How does a small helical protein grip a surface where greasy and charged groups lie side by side? The target, a BMC domain-containing protein from Lactobacillaceae, presents a phenylalanine and a stretch of aliphatic side chains, bordered by acidic and basic residues. A binder has to cover the nonpolar part while leaving the polar groups either a partner or access to water. All structures and binding effects described here are computed predictions, not experimental measurements.

Target sequence: MNALGLVEVVGFSTAVYVADSMVKTADITISRLERTKGAGWMTIYVNGDVGAVQAAVSDGQAVAEAAGKFVTAKVIARPTDELGKFITEKPAAKVASKMEPKTTKTESKSSKNNK

Starting minibinder, 73 residues: SRRRAKRKFRRLLRENDPDYGEYDDEEFDELVEVAADDANIDGVVDELKARGVSFETFRRLSKLGVRNYRAQQ

Here is the predicted structure of the unmutated complex.
Amino acid sequence: MNALGLVEVVGFSTAVYVADSMVKTADITISRLERTKGAGWMTIYVNGDVGAVQAAVSDGQAVAEAAGKFVTAKVIARPTDELGKFITEKPAAKVASKMEPKTTKTESKSSKNNK
Amino acid sequence: SRRRAKRKFRRLLRENDPDYGEYDDEEFDELVEVAADDANIDGVVDELKARGVSFETFRRLSKLGVRNYRAQQ
């Protein structure tokens, strides 16, 4: 099964060598490189086994932090088809649906009362 | 300097990647355009070379291209 990882960094050169470091660290595939408009931030999307993605994202975060260019990172162990399309259409997962882990009530924190 | 940085970037890859011909010209040009938006584009080529970035990674990124946020397929 394929987990999804993302690492967001500042600058193209950072994104490239962070991506390079991640593929050298773990058995993952870079599935997308995305530019966040208005900021020069780049998001690297990787897929692989959940353990591999966790290792890659941890490494990518550390590399970016060492350069002072880290923005954010996230690992999604079992992305749905909706999350898989995130790379193509939707930024950020739809936290209002079942995309968060099922450990608590359904998205009650931000969109729970919206009808 | 943006035009100069783009030429330097292409030259670096051509001189150092034995498989340079595998880059898709249009996607490579898009990748170079994104590199030119980097705040320190003049140093991008030298930094990547100094960090030992794999040219296979560059070729993969070139073939993927860079998508803008909310890009549609």
């Amino acid at each position: 099964m394929n987990a999804l990882g993302l690492v967001e960094v500042v600058g193209f050169s950072t994104a490239v060598y962070v991506a390079d470091s991640m593929v050298k660290t773990a058995d993952i595939t870079i599935s997308r490189l995305e530019r966040t408009k208005g900021a020069g931030w780049m998001t690297i999307y990787v897929n692989g086994d959940v353990g591999a993605v966790q290792a890659a994202v941890s490494d990518g975060q550390a590399v970016a932090e060492a350069a002072g260019k880290f923005v954010t990172a996230k690992v999604i162990a079992r992305p749905t088809d909706e999350l898989g399309k995130f790379i193509t259409e939707k930024p950020a997962a739809k936290v209002a649906s079942k995309m968060e882990p099922k450990t608590t009530k359904t998205e009650s924190k931000s969109s729970k009362n919206n009808k | 300097s943006r035009r100069r940085a783009k030429r330097k970037f292409r030259r670096l890859l051509r001189e150092n990647d034995p498989d340079y011909g595998e880059y898709d010209d249009e996607e490579f040009d898009e990748l170079v355009e994104v590199a030119a938006d980097d705040a320190n584009i003049d140093g991008v080529v030298d930094e990547l070379k100094a960090r030992g970035v794999s040219f296979e990674t560059f070729r993969r990124l070139s073939k993927l291209g860079v998508r803008n946020y909310r890009a549609q397929q």

In the starting model, binder helices 2, 3 and 4 gather around the target's Phe12 and Val16, and helix 4 continues along the target strand from Ile30 to Arg35. Every substitution below is made in the binder.

## Mutant 1: positions 54, 58 and 69

The substitutions are Ser54 to Leu, Phe58 to Tyr and Tyr69 to Val. Ser54 grazes target Asp20 and Lys24, Phe58 rests on target Phe12 and Val16, and Tyr69 pairs its backbone with target Arg35 while touching Pro91.

The mutant is predicted to weaken binding. It has no reliable docked position, so its contacts cannot be read. One possible cost is a tyrosine hydroxyl placed in a nonpolar patch.

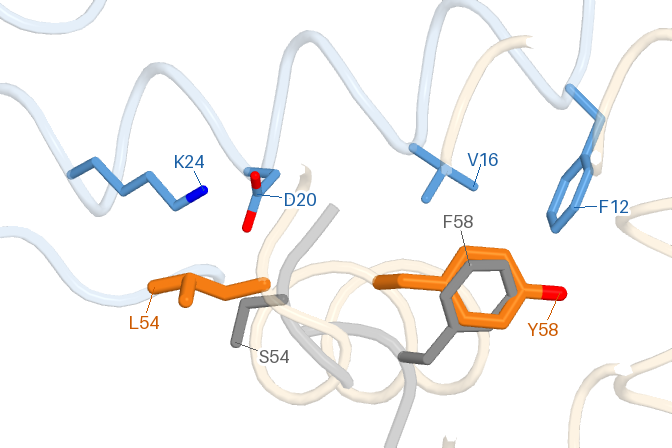
Phe58 to Tyr and Ser54 to Leu, laid onto the earlier pose, with old side chains gray, new ones orange, and target Phe12, Val16, Asp20 and Lys24 blue. Each close-up shows one of several predicted models, with close polar atoms joined by dashes; a bond that most other predictions lack is treated as absent in the text.

## Mutant 2: positions 9, 54 and 60

Again from the start, the changes are Phe9 to Tyr, Ser54 to Asp and Arg60 to Phe. Phe9 touches target Phe12, Ser54 lies near target Asp20, and Arg60 hydrogen-bonds to the backbone of target Ile30.

The calculation disfavors this set, and the binder's placement is uncertain. Repulsion between the new aspartate and target Asp20 is conceivable, but unconfirmed.

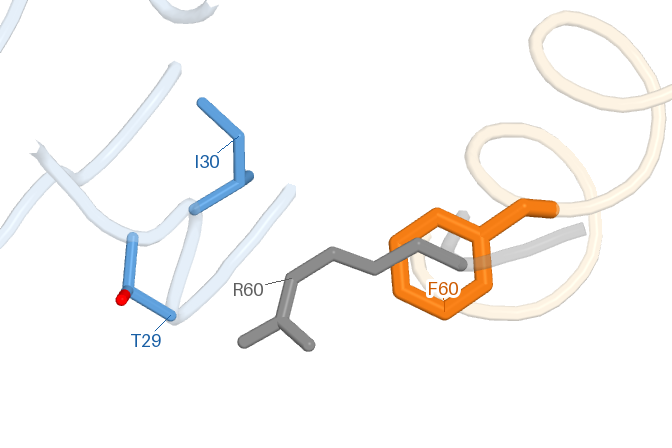
Arg60 to Phe beside target Thr29 and Ile30.

## Mutant 3: position 61

Leu61 to Met alters a helix 4 residue that sits against target Val16, Ile30 and Leu33.

The predicted gain is large, and this becomes the best design so far. Met61 keeps those partners and also reaches target Ala15 and Ala19. Binder Asn68 and Gln72 gain hydrogen bonds to the backbone of target Arg35, although binder Phe58 leaves target Phe12. Methionine is longer than leucine and unbranched, which probably lets it thread farther between the target's helix and strand.

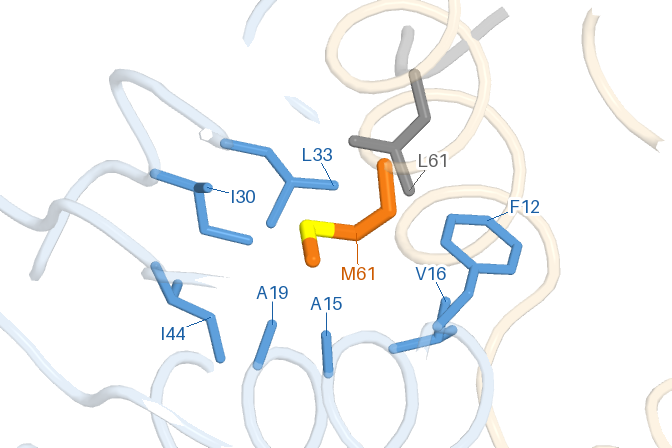
Leu61 to Met, with the old binder laid onto the new pose, among target Ala15, Val16, Ala19, Ile30 and Leu33.

## Mutant 4: positions 34, 60 and 65

With Met61 in place come Val34 to Leu, Arg60 to Gln and Gly65 to Ser. Val34 in helix 2 touches target Phe12, Arg60 engages target Ile30, and Gly65 skims target Leu33.

This mutant scores far below the Met61 design. Leu34 meets target Arg35 instead of Phe12, and binder Ala35 and Asp38 also lose that phenylalanine. Gln60 and Ser65 make only faint contact. Uncovering the aromatic ring is a likely cost, though no single substitution can be blamed.

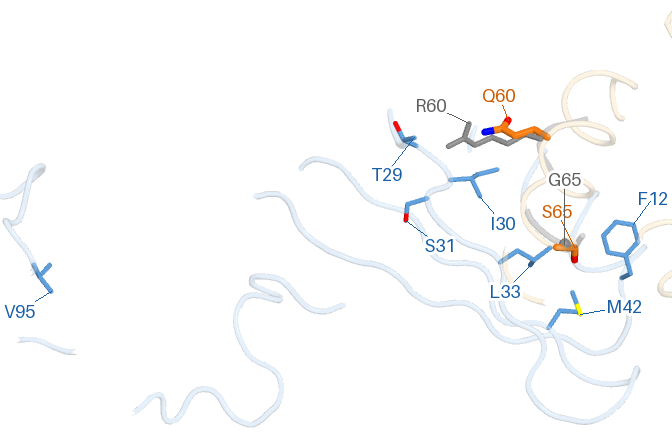
Arg60 to Gln and Gly65 to Ser near target Phe12, Ile30, Leu33 and Met42.

## Mutant 5: positions 34, 61 and 62

Val34 to Phe, Met61 to Phe and Ser62 to Phe add aromatic rings. Val34 leans on target Phe12, Ser62 brushes it, and Met61 fills the neighboring groove.

A large predicted loss follows. Phe34 touches target Phe12, Arg35 and Met42, but Phe61 misses target Ala15 and Phe62 finds no lasting partner. Binder Ser54 loses its hydrogen bonds to target Asp20. The added bulk may keep the surfaces from closing together.

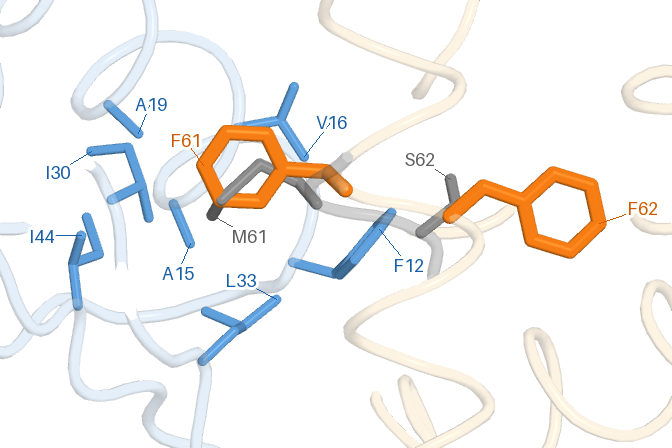
Met61 to Phe and Ser62 to Phe with target Phe12, Ala15, Val16, Ala19, Ile30 and Leu33.

## Mutant 6: positions 34, 48 and 60

Next are Val34 to Ile, Leu48 to Lys and Arg60 to Met. Leu48 in helix 3 covers target Ser13, Val16 and Tyr17, while Val34 and Arg60 meet target Phe12 and Ile30, respectively.

The combination is strongly disfavored by the calculation. Ile34 and Met60 keep their neighbors, but Lys48 loses its own, and binder Asp38 gives up its hydrogen bonds to target Ser13. A charged lysine plausibly suits this largely nonpolar spot poorly.

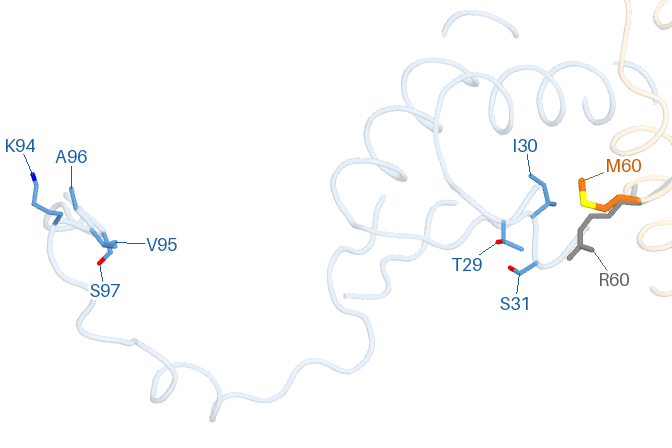
Arg60 to Met near target Thr29, Ile30 and Ser31.

## Mutant 7: positions 11, 27 and 48

This mutant combines Arg11 to Glu, Glu27 to Asp and Leu48 to Ala. Of the old residues, only Leu48 consistently touches the target, at Ser13, Val16 and Tyr17.

It is predicted to strengthen binding, and all three substitutions are carried forward. Glu11 stays clear of the target, Asp27 just reaches target Met99, and Ala48 scarcely meets target Val16. The binder resettles, bringing its Val44 and Met61 onto target Phe12 and its Val53 onto target Val16. Either the new packing or the more negative charge could contribute.

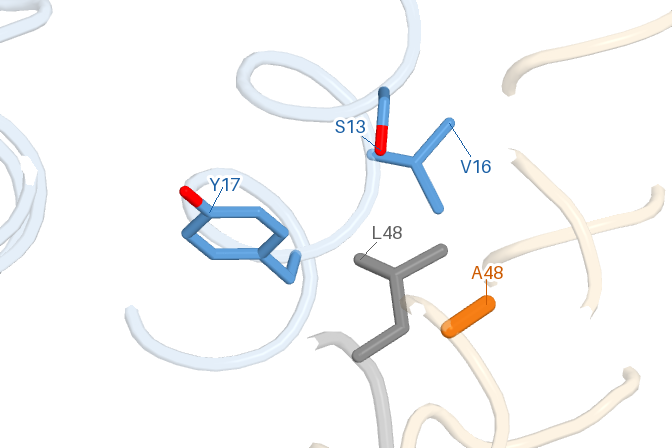
Leu48 to Ala opposite target Ser13, Val16 and Tyr17.

## Mutant 8: position 48

Ala48 to Leu reverses one of those substitutions, replacing a side chain that only grazes target Val16.

Predicted binding is essentially unchanged, so Ala48 stays. Leucine recovers its old partners and hydrogen bonds to target Ser13 return, while the newly gained packing disappears. The two arrangements appear equivalent, which suggests that the previous gain owes more to Glu11, Asp27 or both, in a way their contacts do not explain.

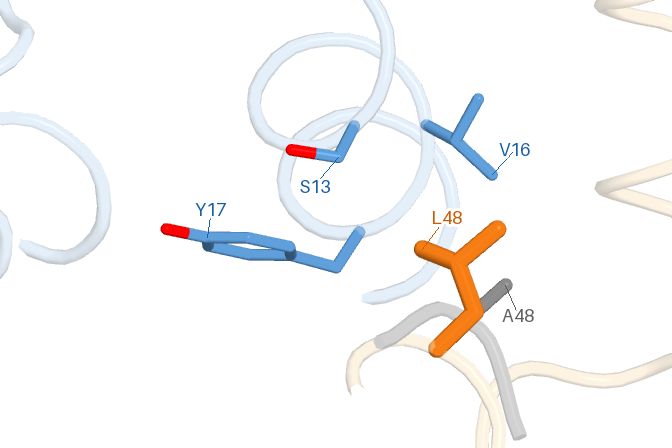
Ala48 to Leu opposite target Ser13, Val16 and Tyr17.

## Mutant 9: position 70

Arg70 to Tyr changes a residue late in helix 4 that lightly touches target Lys98, Met99 and Glu100.

The result is far inferior by the score. Tyr70 has no stable partner, the binder shifts, and its Asp38 leaves target Gly11. Arginine may supply a loose attraction to target Glu100 that a neutral ring cannot.

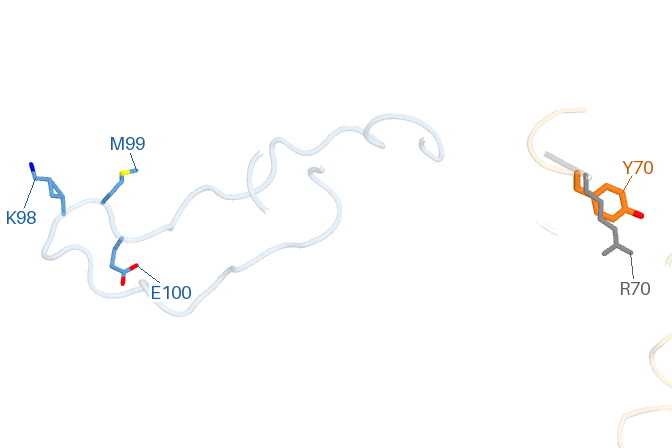
Arg70 to Tyr near target Lys98, Met99 and Glu100.

## Mutant 10: positions 10, 20 and 63

Arg10 to Phe in helix 1, Tyr20 to Gln in a loop and Lys63 to Arg in helix 4 all replace residues without lasting target contact.

Together they give a predicted loss. The new side chains also stay unengaged, and binder Phe58 gains contact with target Val16, so the contacts offer no explanation.

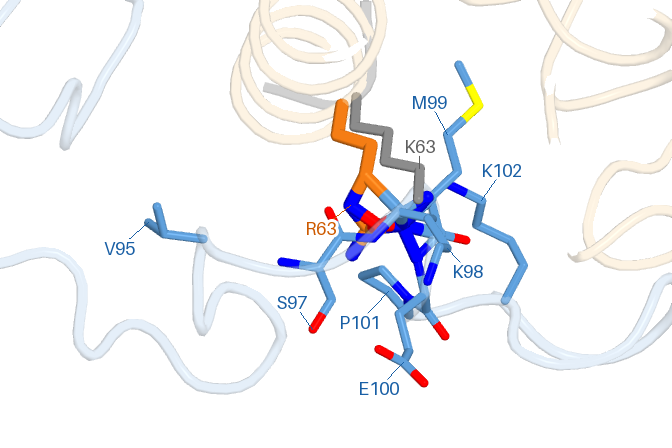
Lys63 to Arg near target Met99, Glu100, Pro101 and Lys102.

## Mutant 11: position 60

Arg60 to Glu reverses the charge of a residue that lies on target Ile30 and hydrogen-bonds to its backbone.

The mutant scores about level with the best design so far and is not kept. Glu60 hardly reaches target Ile30. In the shifted pose, binder Arg67 forms a salt bridge with target Glu100, while binder Arg51 loses its hydrogen bond to target Tyr17. The Arg60 interaction seems dispensable, or readily compensated.

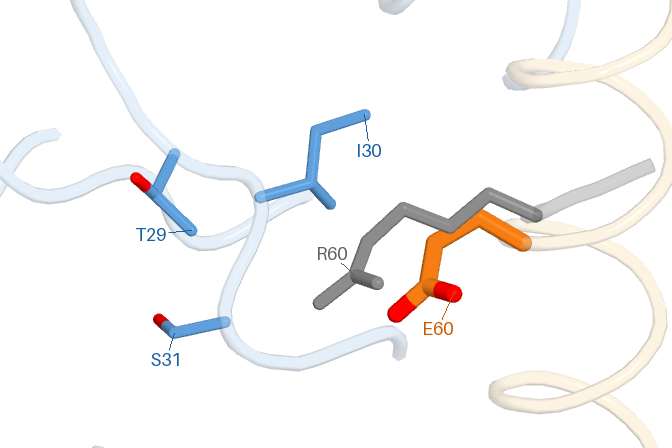
Arg60 to Glu beside target Thr29, Ile30 and Ser31.

## Mutant 12: positions 44, 51 and 67

The substitutions are Val44 to Met, Arg51 to Lys and Arg67 to Lys. In helix 3, Val44 touches target Phe12 and Ser13, and Arg51 hydrogen-bonds to target Tyr17. Arg67 has no regular partner in this design.

Binding is predicted to weaken. Met44 keeps valine's neighbors and Lys67 remains free. Lys51 touches target Tyr17 without the hydrogen bond, and binder Glu47 and Val53 lose contact with target Tyr17 and Val16, respectively. A looser fit along the target helix may be responsible.

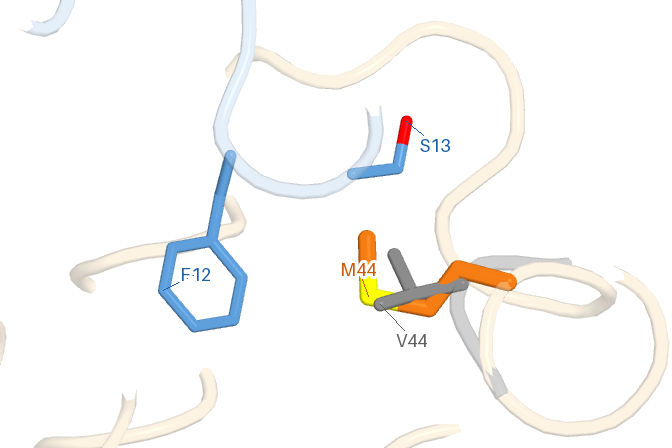
Val44 to Met against target Phe12 and Ser13.

## Mutant 13: positions 38, 70 and 72

Here Asp38 to Asn joins Arg70 to Ser and Gln72 to Arg. Loop residue Asp38 hydrogen-bonds to the backbone of target Phe12 and Ser13, Arg70 lies near target Glu100, and Gln72 bonds to the backbone of target Arg35.

The calculation heavily disfavors the mutant. Those hydrogen bonds vanish as the pose shifts, as does the salt bridge from binder Asp37 to target Arg35. Aspartate can accept bonds from backbone NH groups through both side-chain oxygens, so asparagine may be a poor replacement, although the other substitutions could share the cost.

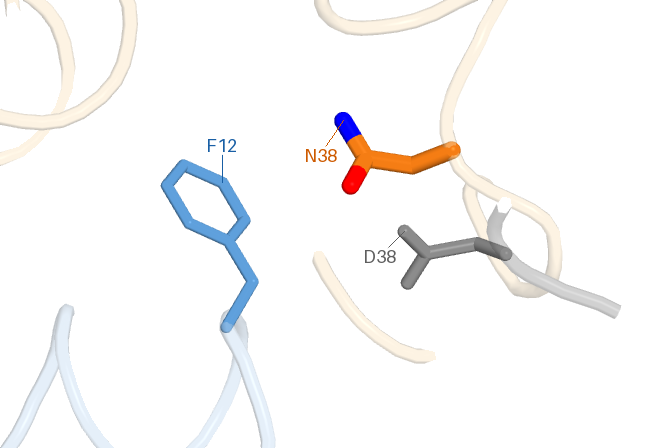
Asp38 to Asn at target Phe12, with the old binder laid onto the new pose.

## Mutant 14: positions 39, 62 and 63

Ala39 to Glu comes with Ser62 to Ala and Lys63 to Arg. Loop residue Ala39 and Lys63 lack regular partners, while Ser62 skims target Phe12 and Met99.

This set scores above the best design so far and replaces it. The binder shifts, and Glu39 forms a salt bridge with target Lys69. Arg63 pairs with target Glu100 and lies against Lys102, while Ala62 still grazes target Phe12. Complementary charges at the rim are a plausible reason. Arg63 finds no partner in mutant 10, however, so its role seems to depend on context.

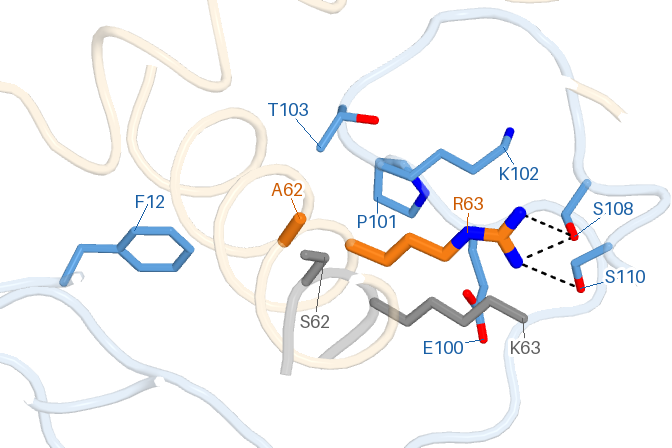
Lys63 to Arg and Ser62 to Ala with target Phe12, Glu100 and Lys102.

## Mutant 15: positions 22, 55 and 56

The changes are Glu22 to Ile, Phe55 to His and Glu56 to Leu. Loop residue Glu22 brushes target Lys105 and Lys109, while the other two, early in helix 4, make no sustained target contact.

There is a predicted loss. None of the new residues engages the target, yet the binder moves, and its Asp38 and Met61 no longer press against target Phe12. The effect may be indirect, through the binder's shape or its reduced negative charge.

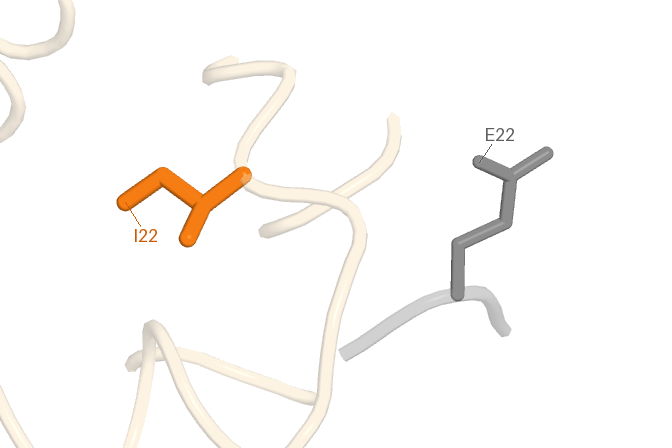
Glu22 to Ile, with the old binder laid onto the new pose and no target residue close enough to draw.

## Mutant 16: position 55

Phe55 to Gln is made alone, at a position with no persistent target partner.

It is predicted to weaken binding greatly. Gln55 likewise stays off the target, and the pose shifts. Direct contacts do not account for the loss. The phenyl ring may instead support the binder's own fold and hold helix 4 in place.

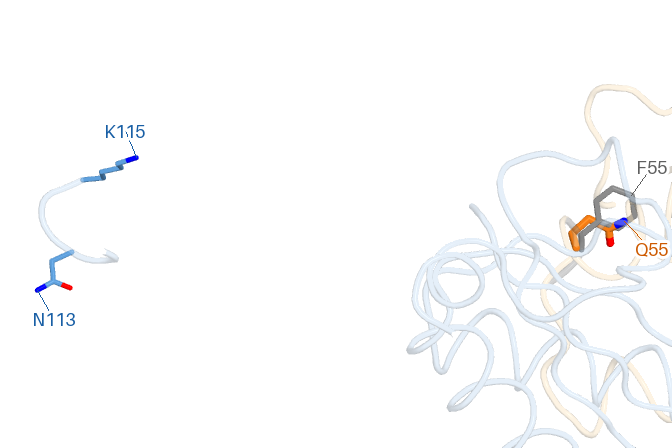
Phe55 to Gln with target Asn113 and Lys115.

## Mutant 17: position 60

Arg60 to Val puts a short branched side chain where arginine hydrogen-bonds to the backbone of target Ile30.

The calculation shows little difference, and Arg60 is retained. Val60 still touches target Ile30 in a shifted pose, without the hydrogen bond. As with mutant 11, that bond appears to add little.

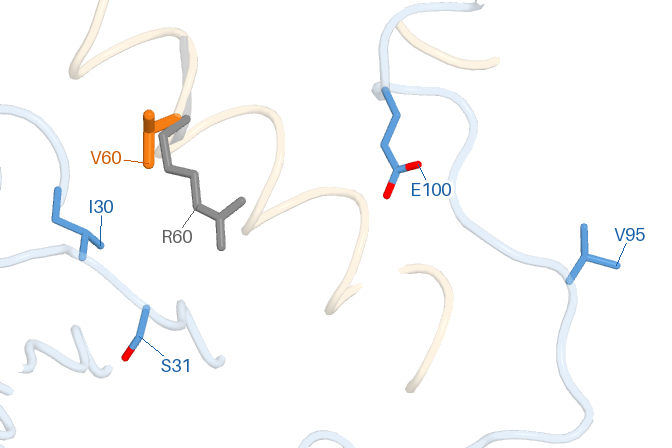
Arg60 to Val near target Ile30 and Ser31.

## Mutant 18: positions 55, 60 and 64

Phe55 to Arg, Arg60 to Glu and Leu64 to Val all fall in helix 4. Phe55 is off the interface, Arg60 meets target Ile30, and Leu64 spans target Ile30, Ser31 and Arg32.

The predicted loss is large. Arg55 has no partner, Glu60 only skims the target, and Val64 keeps just target Arg32. Binder Met61 also slips off target Phe12. Since Glu60 alone is tolerated in an earlier design, suspicion falls on losing Phe55 and perhaps on shortening Leu64.

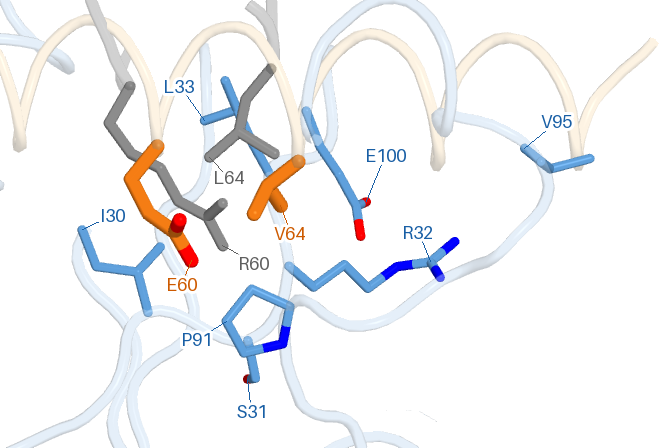
Leu64 to Val and Arg60 to Glu along target Ile30, Ser31, Arg32 and Leu33.

## Mutant 19: position 33

Glu33 to Ala trims a helix 2 residue that has no regular contact with the target.

Predicted binding stays about the same, and the substitution is not adopted. Ala33 makes no contact either, so the glutamate side chain probably matters little to the interface.

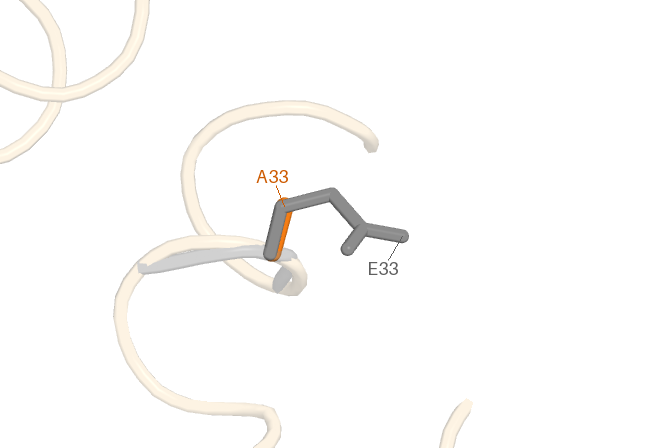
Glu33 to Ala, with the old binder laid onto the new pose and no target residue close enough to draw.

## What the predictions favor

The best design overall is mutant 14, which scores far above the start and has a confidently modelled interface. It carries Arg11 to Glu, Glu27 to Asp, Ala39 to Glu, Leu48 to Ala, Leu61 to Met, Ser62 to Ala and Lys63 to Arg.

Final sequence: SRRRAKRKFRELLRENDPDYGEYDDEDFDELVEVAADDENIDGVVDEAKARGVSFETFRRMARLGVRNYRAQQ

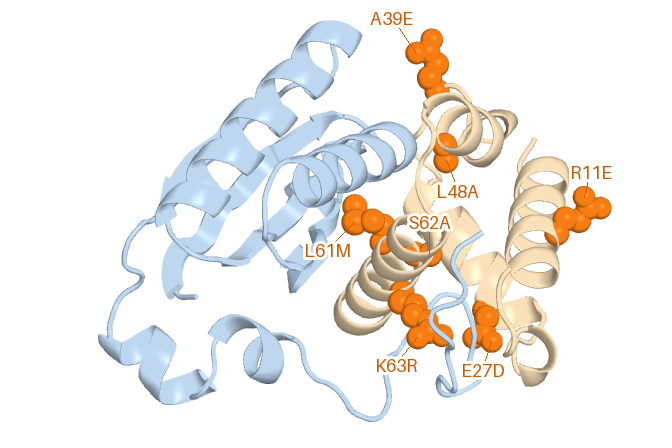
The final complex, with the target pale blue, the binder pale orange and side chains that differ from the start as orange spheres.

The predictions favor a snug nonpolar center. The clearest preference is for flexible methionine at binder position 61, reaching between target Ala15, Val16, Ala19, Ile30 and Leu33. The binder's aliphatic Leu31, Val34, Ala35 and Val44 surround target Phe12, and its Leu64 covers the target strand.

Around that center, the favored design matches polar groups. Binder Asp38 meets the backbone of target Phe12 and Ser13, Ser54 and Thr57 bond to target Asp20, and Asp37, Asn68 and Gln72 engage target Arg35. Binder Glu39 and Arg63 add salt bridges at the rim, though they are favored only as part of a set. Binder positions 33 and 60 allow some variation, and position 48 takes alanine or leucine.

Single substitutions argue for keeping binder Phe55 and Arg70, despite little or no direct contact. Less certainly, because the evidence comes from combined substitutions, the predictions advise against extra bulk at binder positions 34, 61 and 62, lysine at 48, and loss of the carboxylate at 38.